This site on a lytic transglycosylase domain-containing protein posed a mixed chemical problem. It was made mostly of loops, with exposed backbone and a cluster of aspartates lying beside prolines, aromatic rings and aliphatic side chains. An antibody Fv had to cover the greasy parts without leaving the polar groups short of partners.

Target sequence: MVVAASAQSRVPERLTYAMVRAESAGDPTALSRTGAMGLMQLMPQTARAYRVDDPYDPWQNLVGGTRYLHDLLARYHGNVTLAVAAYNAGPRAVDRYRGIPPFTETRAYVSRVLRDLGS

Starting Fv: VH: QVQLQQSGTELMRPGASVKISCKAFGYTFTKYKMNWMKQRPGQGLDWIGYILLSTGKTTNNRKFKGKATLTVDRSSSTAYMELSSLTSEDSAVYYCARQYIPTVIIDYWGQGTLVTVSA VL: DIVLTQSPTYLAVSLGQRATISCRASESIQIFNIIFVHWYQQKPGQPPKLLIYRASNLASGIPARFSGSGSRTDFTLTINPVETDDVATYYCQQSLNPPYTFGSGTKLEIK

Predicted complex (target, then binder):
Amino acid sequence: MVVAASAQSRVPERLTYAMVRAESAGDPTALSRTGAMGLMQLMPQTARAYRVDDPYDPWQNLVGGTRYLHDLLARYHGNVTLAVAAYNAGPRAVDRYRGIPPFTETRAYVSRVLRDLGS
Amino acid sequence: QVQLQQSGTELMRPGASVKISCKAFGYTFTKYKMNWMKQRPGQGLDWIGYILLSTGKTTNNRKFKGKATLTVDRSSSTAYMELSSLTSEDSAVYYCARQYIPTVIIDYWGQGTLVTVSA
Amino acid sequence: DIVLTQSPTYLAVSLGQRATISCRASESIQIFNIIFVHWYQQKPGQPPKLLIYRASNLASGIPARFSGSGSRTDFTLTINPVETDDVATYYCQQSLNPPYTFGSGTKLEIK
């Protein structure tokens, strides 16, 4: 599942696993206080942009989330740290601060994902 | 209290079309998706697809592409499935079944609709 | 598509004994510790009824003599003790990846 979506969207499968663990711990029913949905915690606007009709469907969520991740990786020229930061904080914030935004949540998120990747 | 009432038995000729209804009672219709299943006599269950009752968006099993069309009338809390170009292979019991949108669990089924296609 | 293989196809069990039904998936239907297999009971002329969700969670109103276990690709429904009301066909179902698929069923009989 995760391997197939990662291959289809051309993102590293280890990165996808790390992000699913950080976002939902594999719970496809996850709903955040701010409205993020499913395995990769897609916000409604992200789900619409990537044509995710059912963000609680595990496959649809993974395909949408990995496609978004792919586009962020392309935007930041393969820089995983910046792409991961942008996934959490939005690319506008990463662009504005020219790096990881000074948000406690975003810094913690990036640290968790990068630590998981290095294990 | 929770009820899914399906339309009655359909006796059909080859080449015709039939539209099966599934009317919901006792819960908030648009918080759910509606699944449809086919069961031939003495055989297992085939998943046809589901429809998001709030938006009308569908996820379909490719096995039934061009055969089954899922629709919804929100004002009457009724989901529909239309079977086209009927053959004897379409003779089966068809079930609607609800699924709470933030979950992966089908928790309540309609009573079933028998469709018989005479050669 | 994820294929679910149930065994046995037919199971005859004495009243008061344990029945064990197996479901094997063609690929893992688990993400980390979240499992996407469910069990249904179907009596003749009736729709399926949910028994167990996410491998091991008892559905509302289902007696505690029904239980489920397993991980990754291998799952088990257990009925202990078997009662006359349990004569039915049992199906496993996966909800990880569309198309959602069902096992071929296990018919439980009292011998």

All structures and effects described here came from a model, and none was checked at the bench. Numbering runs sequentially along each chain, not by an antibody scheme. Antibody residues are marked heavy or light, and all others belong to the target. Each mutant was built on and compared with the working design, the best one up to that point.

## Mutant 1: light S95D

Light S95, in CDR-L3, only grazed target P58. Replacing it with aspartate was predicted to impair binding severely, and the serine stayed. The model could not place the mutant with confidence. A carboxylate may have been costly to bury near a proline that could not hydrogen-bond to it.

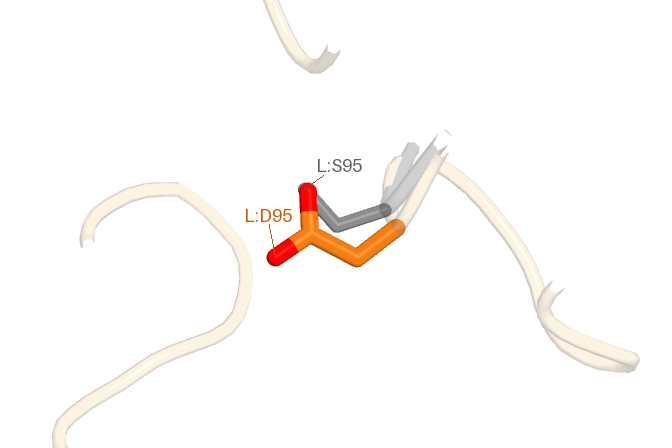
Light S95D laid onto the earlier design's pose, with the old side chain gray and the new one orange; target residues, blue in these close-ups, are too distant to be drawn here. These views use one predicted model apiece and draw its polar contacts as dashes; some don't hold up in repeat predictions, and the text doesn't count them.

## Mutant 2: light L96R

Next in the loop, light L96 rested against target M1 and P58. The arginine mutant scored far below the working design and was dropped. No reliable complex emerged, plausibly because a charged group was a poor match for these nonpolar neighbors.

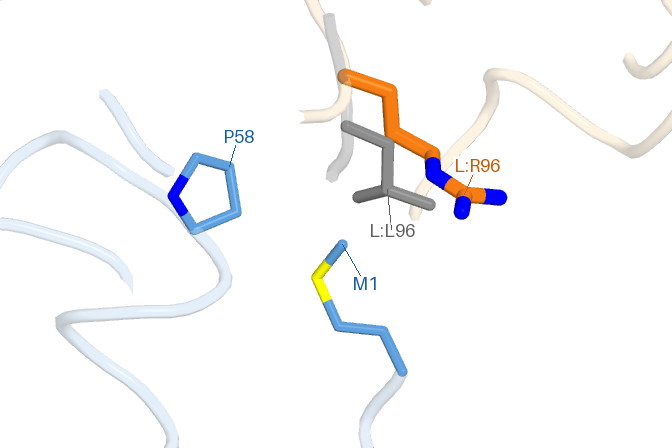
Light L96R with target M1 and P58.

## Mutant 3: heavy P102R

Heavy P102, in CDR-H3, lay against target Y56. With arginine there, the Fv was predicted to bind far better, and it became the working design. Heavy R102 kept the Y56 contact, reached target L31 and hydrogen-bonded to the backbone of T29. The gain probably came from a long side chain that could pack along its stem and donate a hydrogen bond at its tip.

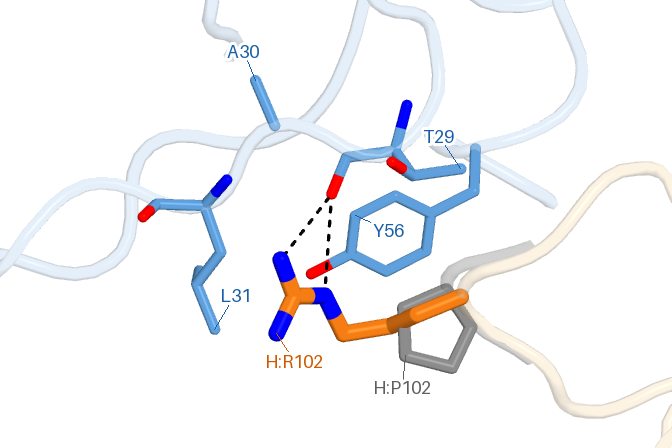
Heavy P102R with target T29, A30, L31 and Y56.

## Mutant 4: heavy Y50N, light F32L, light L96I

Heavy Y50, in CDR-H2, hydrogen-bonded to target D54 and Q60. Light F32, in CDR-L1, covered Y17, V20, R21, A25 and G26, while light L96 touched M1 and P58. By the model, the triple mutant was much less likely to bind, so it was set aside.

Heavy N50 made no lasting contact, light L32 lost Y17 and V20, and light I96 held only M1. The hydrogen bond from heavy T59 to Q60 also disappeared. Smaller side chains seemed to loosen both ends of the site, though no single mutation could be blamed.

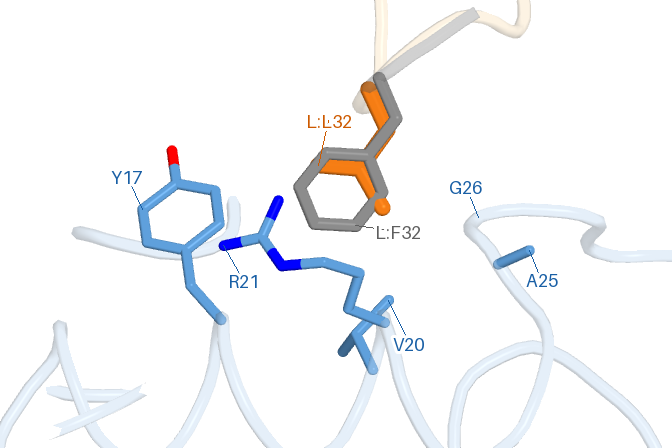
Light F32L with target Y17, V20, R21, A25 and G26.

## Mutant 5: heavy I101V

Heavy I101 just brushed target Y56. Shortening it to valine left predicted binding essentially unchanged, and isoleucine was retained. Valine brushed Y56 in the same way, suggesting that the missing carbon had contributed little.

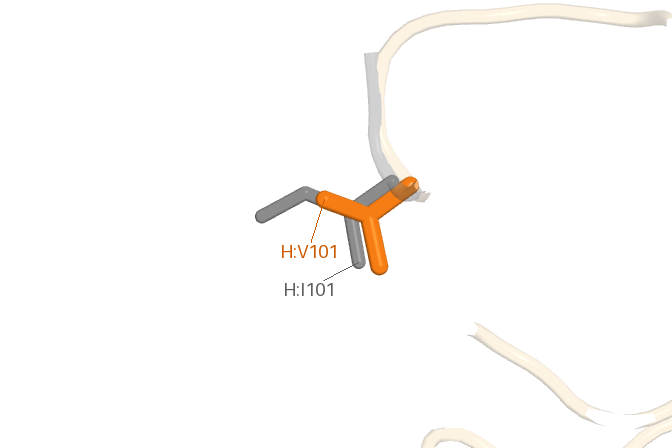
Heavy I101V, with no target residue near enough to be drawn.

## Mutant 6: heavy R102K, light F32Y, light L96P

These mutations altered the arginine that reached target T29, L31 and Y56, the ring over the patch around V20, and the leucine against M1 and P58. The combination scored far below the working design and was discarded. With no dependable pose, the cause stayed open: lysine's different tip, tyrosine's added hydroxyl or proline's backbone constraint could each have mattered.

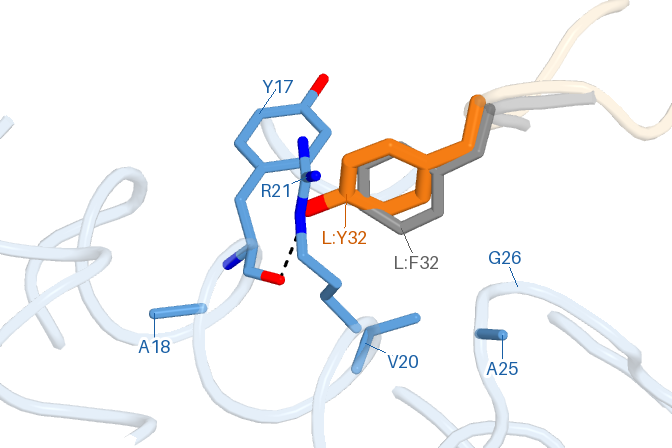
Light F32Y with target Y17, A18, V20, R21, A25 and G26.

## Mutant 7: light I31D

Light I31 packed against target M1 and L39. Aspartate here was predicted to bind much worse and was not kept. It merely skimmed M1, V2 and G26. Light F32 gained V2 but lost A25, light I34 lost G26, and heavy V104 lost P28. Putting a charge in this hydrophobic spot apparently unsettled the surrounding packing.

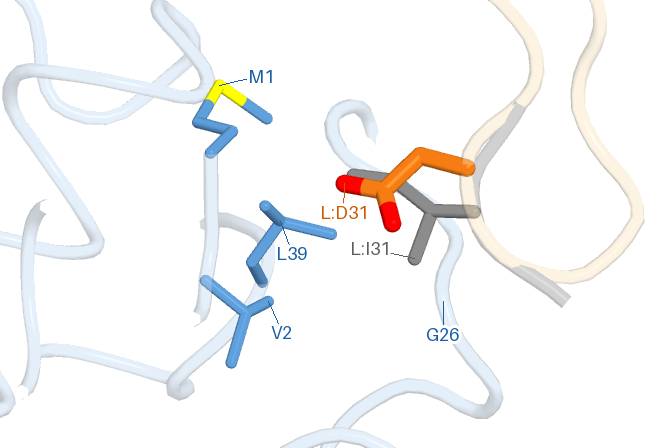
Light I31D with target M1, V2, G26 and L39.

## Mutant 8: light P98Y

Light P98 made only glancing contact with target D57 and W59. The tyrosine mutant was less likely to bind, by the model, and proline remained. Light Y98 packed on D57 and hydrogen-bonded to it, but light Y100 lost its own bond to D57 and heavy V104 left P28. The bulky ring seemed to trade away existing contacts to make its own.

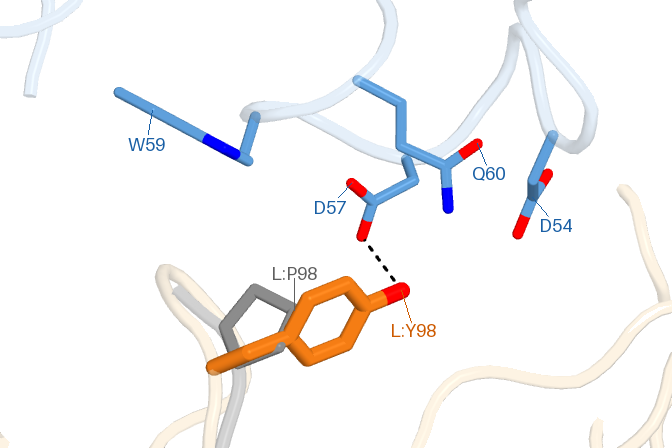
Light P98Y with target D54, D57, W59 and Q60.

## Mutant 9: light I34F

Light I34, in CDR-L1, touched only target G26. Phenylalanine was predicted to improve binding and entered the working design. Its ring spread across G26, D27 and P28, although light F32 gave up G26. A flat aromatic face probably covered this stretch of loop better than a branched side chain could.

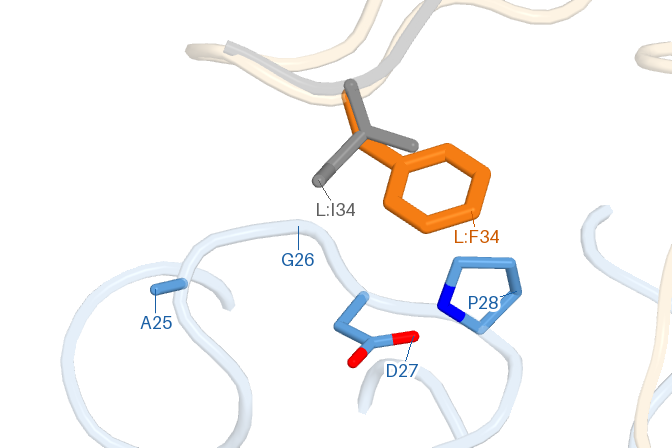
Light I34F with target A25, G26, D27 and P28.

## Mutant 10: heavy L52A, heavy R102K, light S95L

Heavy L52 leaned on target D54, heavy R102 engaged T29, L31 and Y56, and light S95 sat at the edge of P58. Changing all three was predicted to impair binding greatly, so none was adopted. The model found no convincing pose. Heavy R102K had also appeared in mutant 6, which cast suspicion on it, but it was never tested alone.

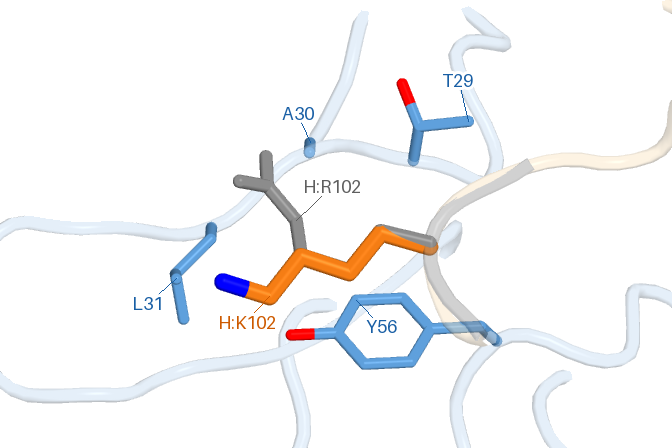
Heavy R102K with target T29, A30, L31 and Y56.

## Mutant 11: light N97R

Light N97 lay against target M1. The arginine mutant scored about level with the working design, which kept asparagine. Light R97 touched W59 as well as M1, and the contacts did not explain why this brought no gain.

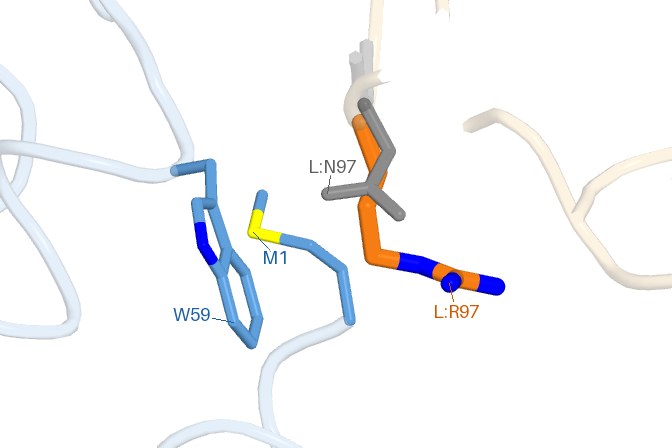
Light N97R with target M1 and W59.

## Mutant 12: heavy T59L, heavy R102I, light P98G

Heavy T59 hydrogen-bonded to target Q60, heavy R102 did so to the T29 backbone, and light P98 now rested on W59. This mutant was predicted to bind worse and was rejected.

Heavy L59 hardly reached D57 or Q60, heavy I102 packed on T29 and Y56 without a hydrogen bond, and light G98 lost contact. Heavy Y50 and light Y100 also lost their bonds to D57. The combined loss of polar partners was a likely cause.

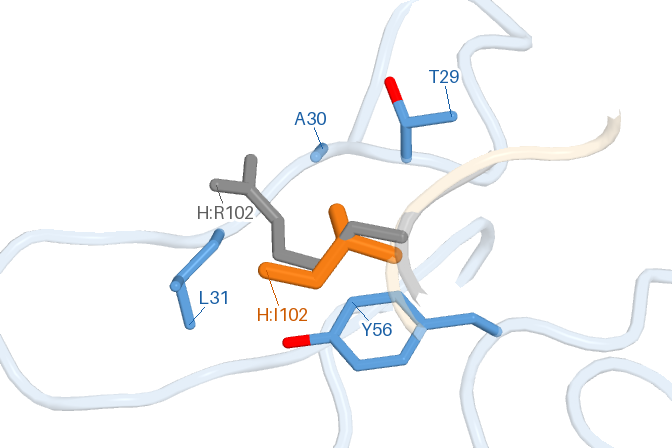
Heavy R102I with target T29, A30, L31 and Y56.

## Mutant 13: heavy Y50H

Heavy Y50 hydrogen-bonded to target D54, D57 and Q60 and also packed on D54. Histidine scored below the working design, so tyrosine stayed. Heavy H50 formed no stable contact, and the bonds from heavy T59 to Q60 and light Y100 to D57 vanished. Like asparagine in mutant 4, histidine was probably too short to stand in for the tyrosine hydroxyl.

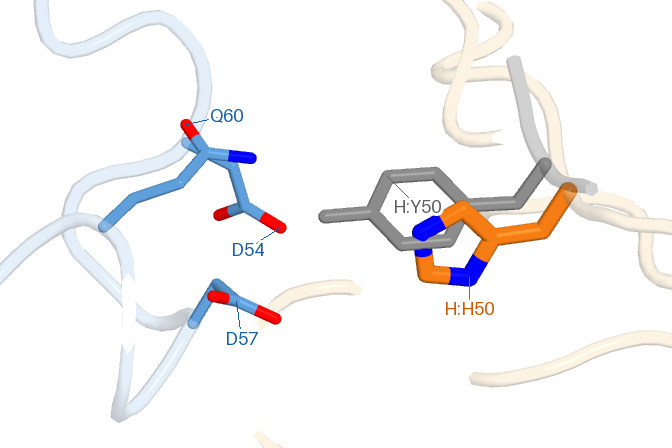
Heavy Y50H with target D54, D57 and Q60.

## Mutant 14: light E27D, light F32M, light P98D

Light E27 grazed target M1, light F32 covered Y17, V20, R21 and A25, and light P98 touched W59. Together the mutations made little difference to predicted binding and were not carried forward. Neither aspartate held a contact, but light M32 covered the whole patch plus G26, and light L96 regained P58. Methionine appeared able to replace the ring, although gains and losses may have cancelled.

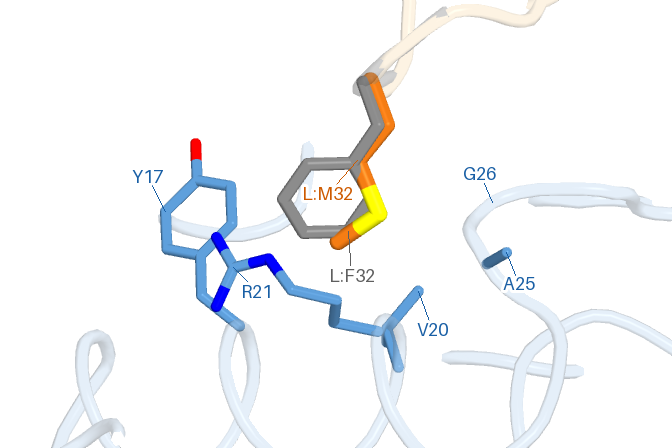
Light F32M with target Y17, V20, R21, A25 and G26.

## Mutant 15: light L96M, light N97Q, light Y100Q

Light L96 and light N97 both touched target M1, and light Y100 hydrogen-bonded to D57. By the model, this mutant was more likely to bind, and it became the working design. Light M96 and light Q97 still touched M1, while light Q100 had no persistent contact. These contacts did not account for the gain, and no mutation could be credited individually.

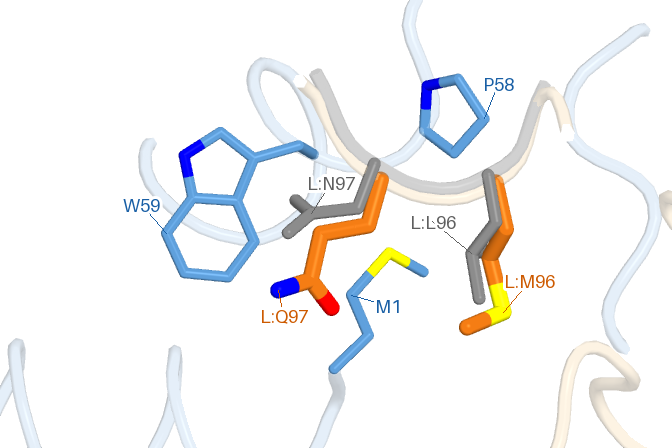
Light L96M and light N97Q with target M1, P58 and W59.

## The resulting design

Mutant 15 was the best overall, carrying heavy P102R and light I34F, L96M, N97Q and Y100Q. It was predicted to bind far better than the starting Fv, with a confidently modelled interface.

Final Fv: VH: QVQLQQSGTELMRPGASVKISCKAFGYTFTKYKMNWMKQRPGQGLDWIGYILLSTGKTTNNRKFKGKATLTVDRSSSTAYMELSSLTSEDSAVYYCARQYIRTVIIDYWGQGTLVTVSA VL: DIVLTQSPTYLAVSLGQRATISCRASESIQIFNFIFVHWYQQKPGQPPKLLIYRASNLASGIPARFSGSGSRTDFTLTINPVETDDVATYYCQQSMQPPQTFGSGTKLEIK

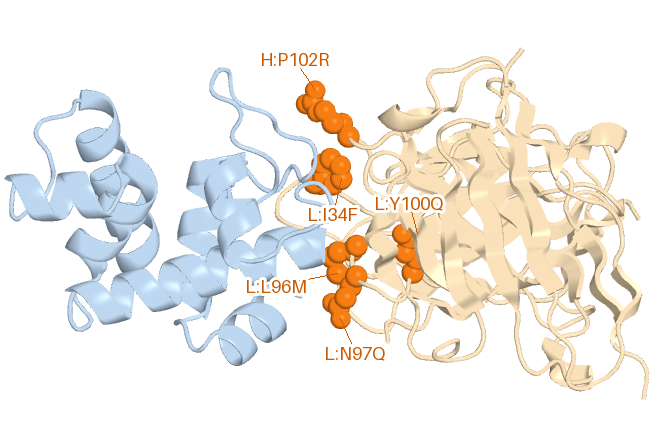
The final complex, with the target pale blue, the Fv pale orange and side chains that differ from the start as orange spheres.

At the target's polar cluster of D54, D57 and Q60, the predictions favored the reach of tyrosine at heavy 50. It was accompanied by a salt bridge from heavy K33 to D54 and a hydrogen bond from heavy T59 to Q60, whereas the bond from light Y100 could be given up. The largest single gain came from arginine at heavy 102, which combined a bond to the T29 backbone with packing on L31 and Y56.

Elsewhere the predictions favored nonpolar cover: isoleucine at light 31 against M1 and L39, phenylalanine or perhaps methionine at light 32 over the patch around V20, phenylalanine at light 34 on D27 and P28, and leucine or methionine at light 96 against M1. Heavy V104 and light F36 covered P28 and P58 in the final design but were never varied. The changes to avoid, by the model, were aspartate at light 31 or 95, arginine at light 96, tyrosine at light 98 and a shorter side chain at heavy 50.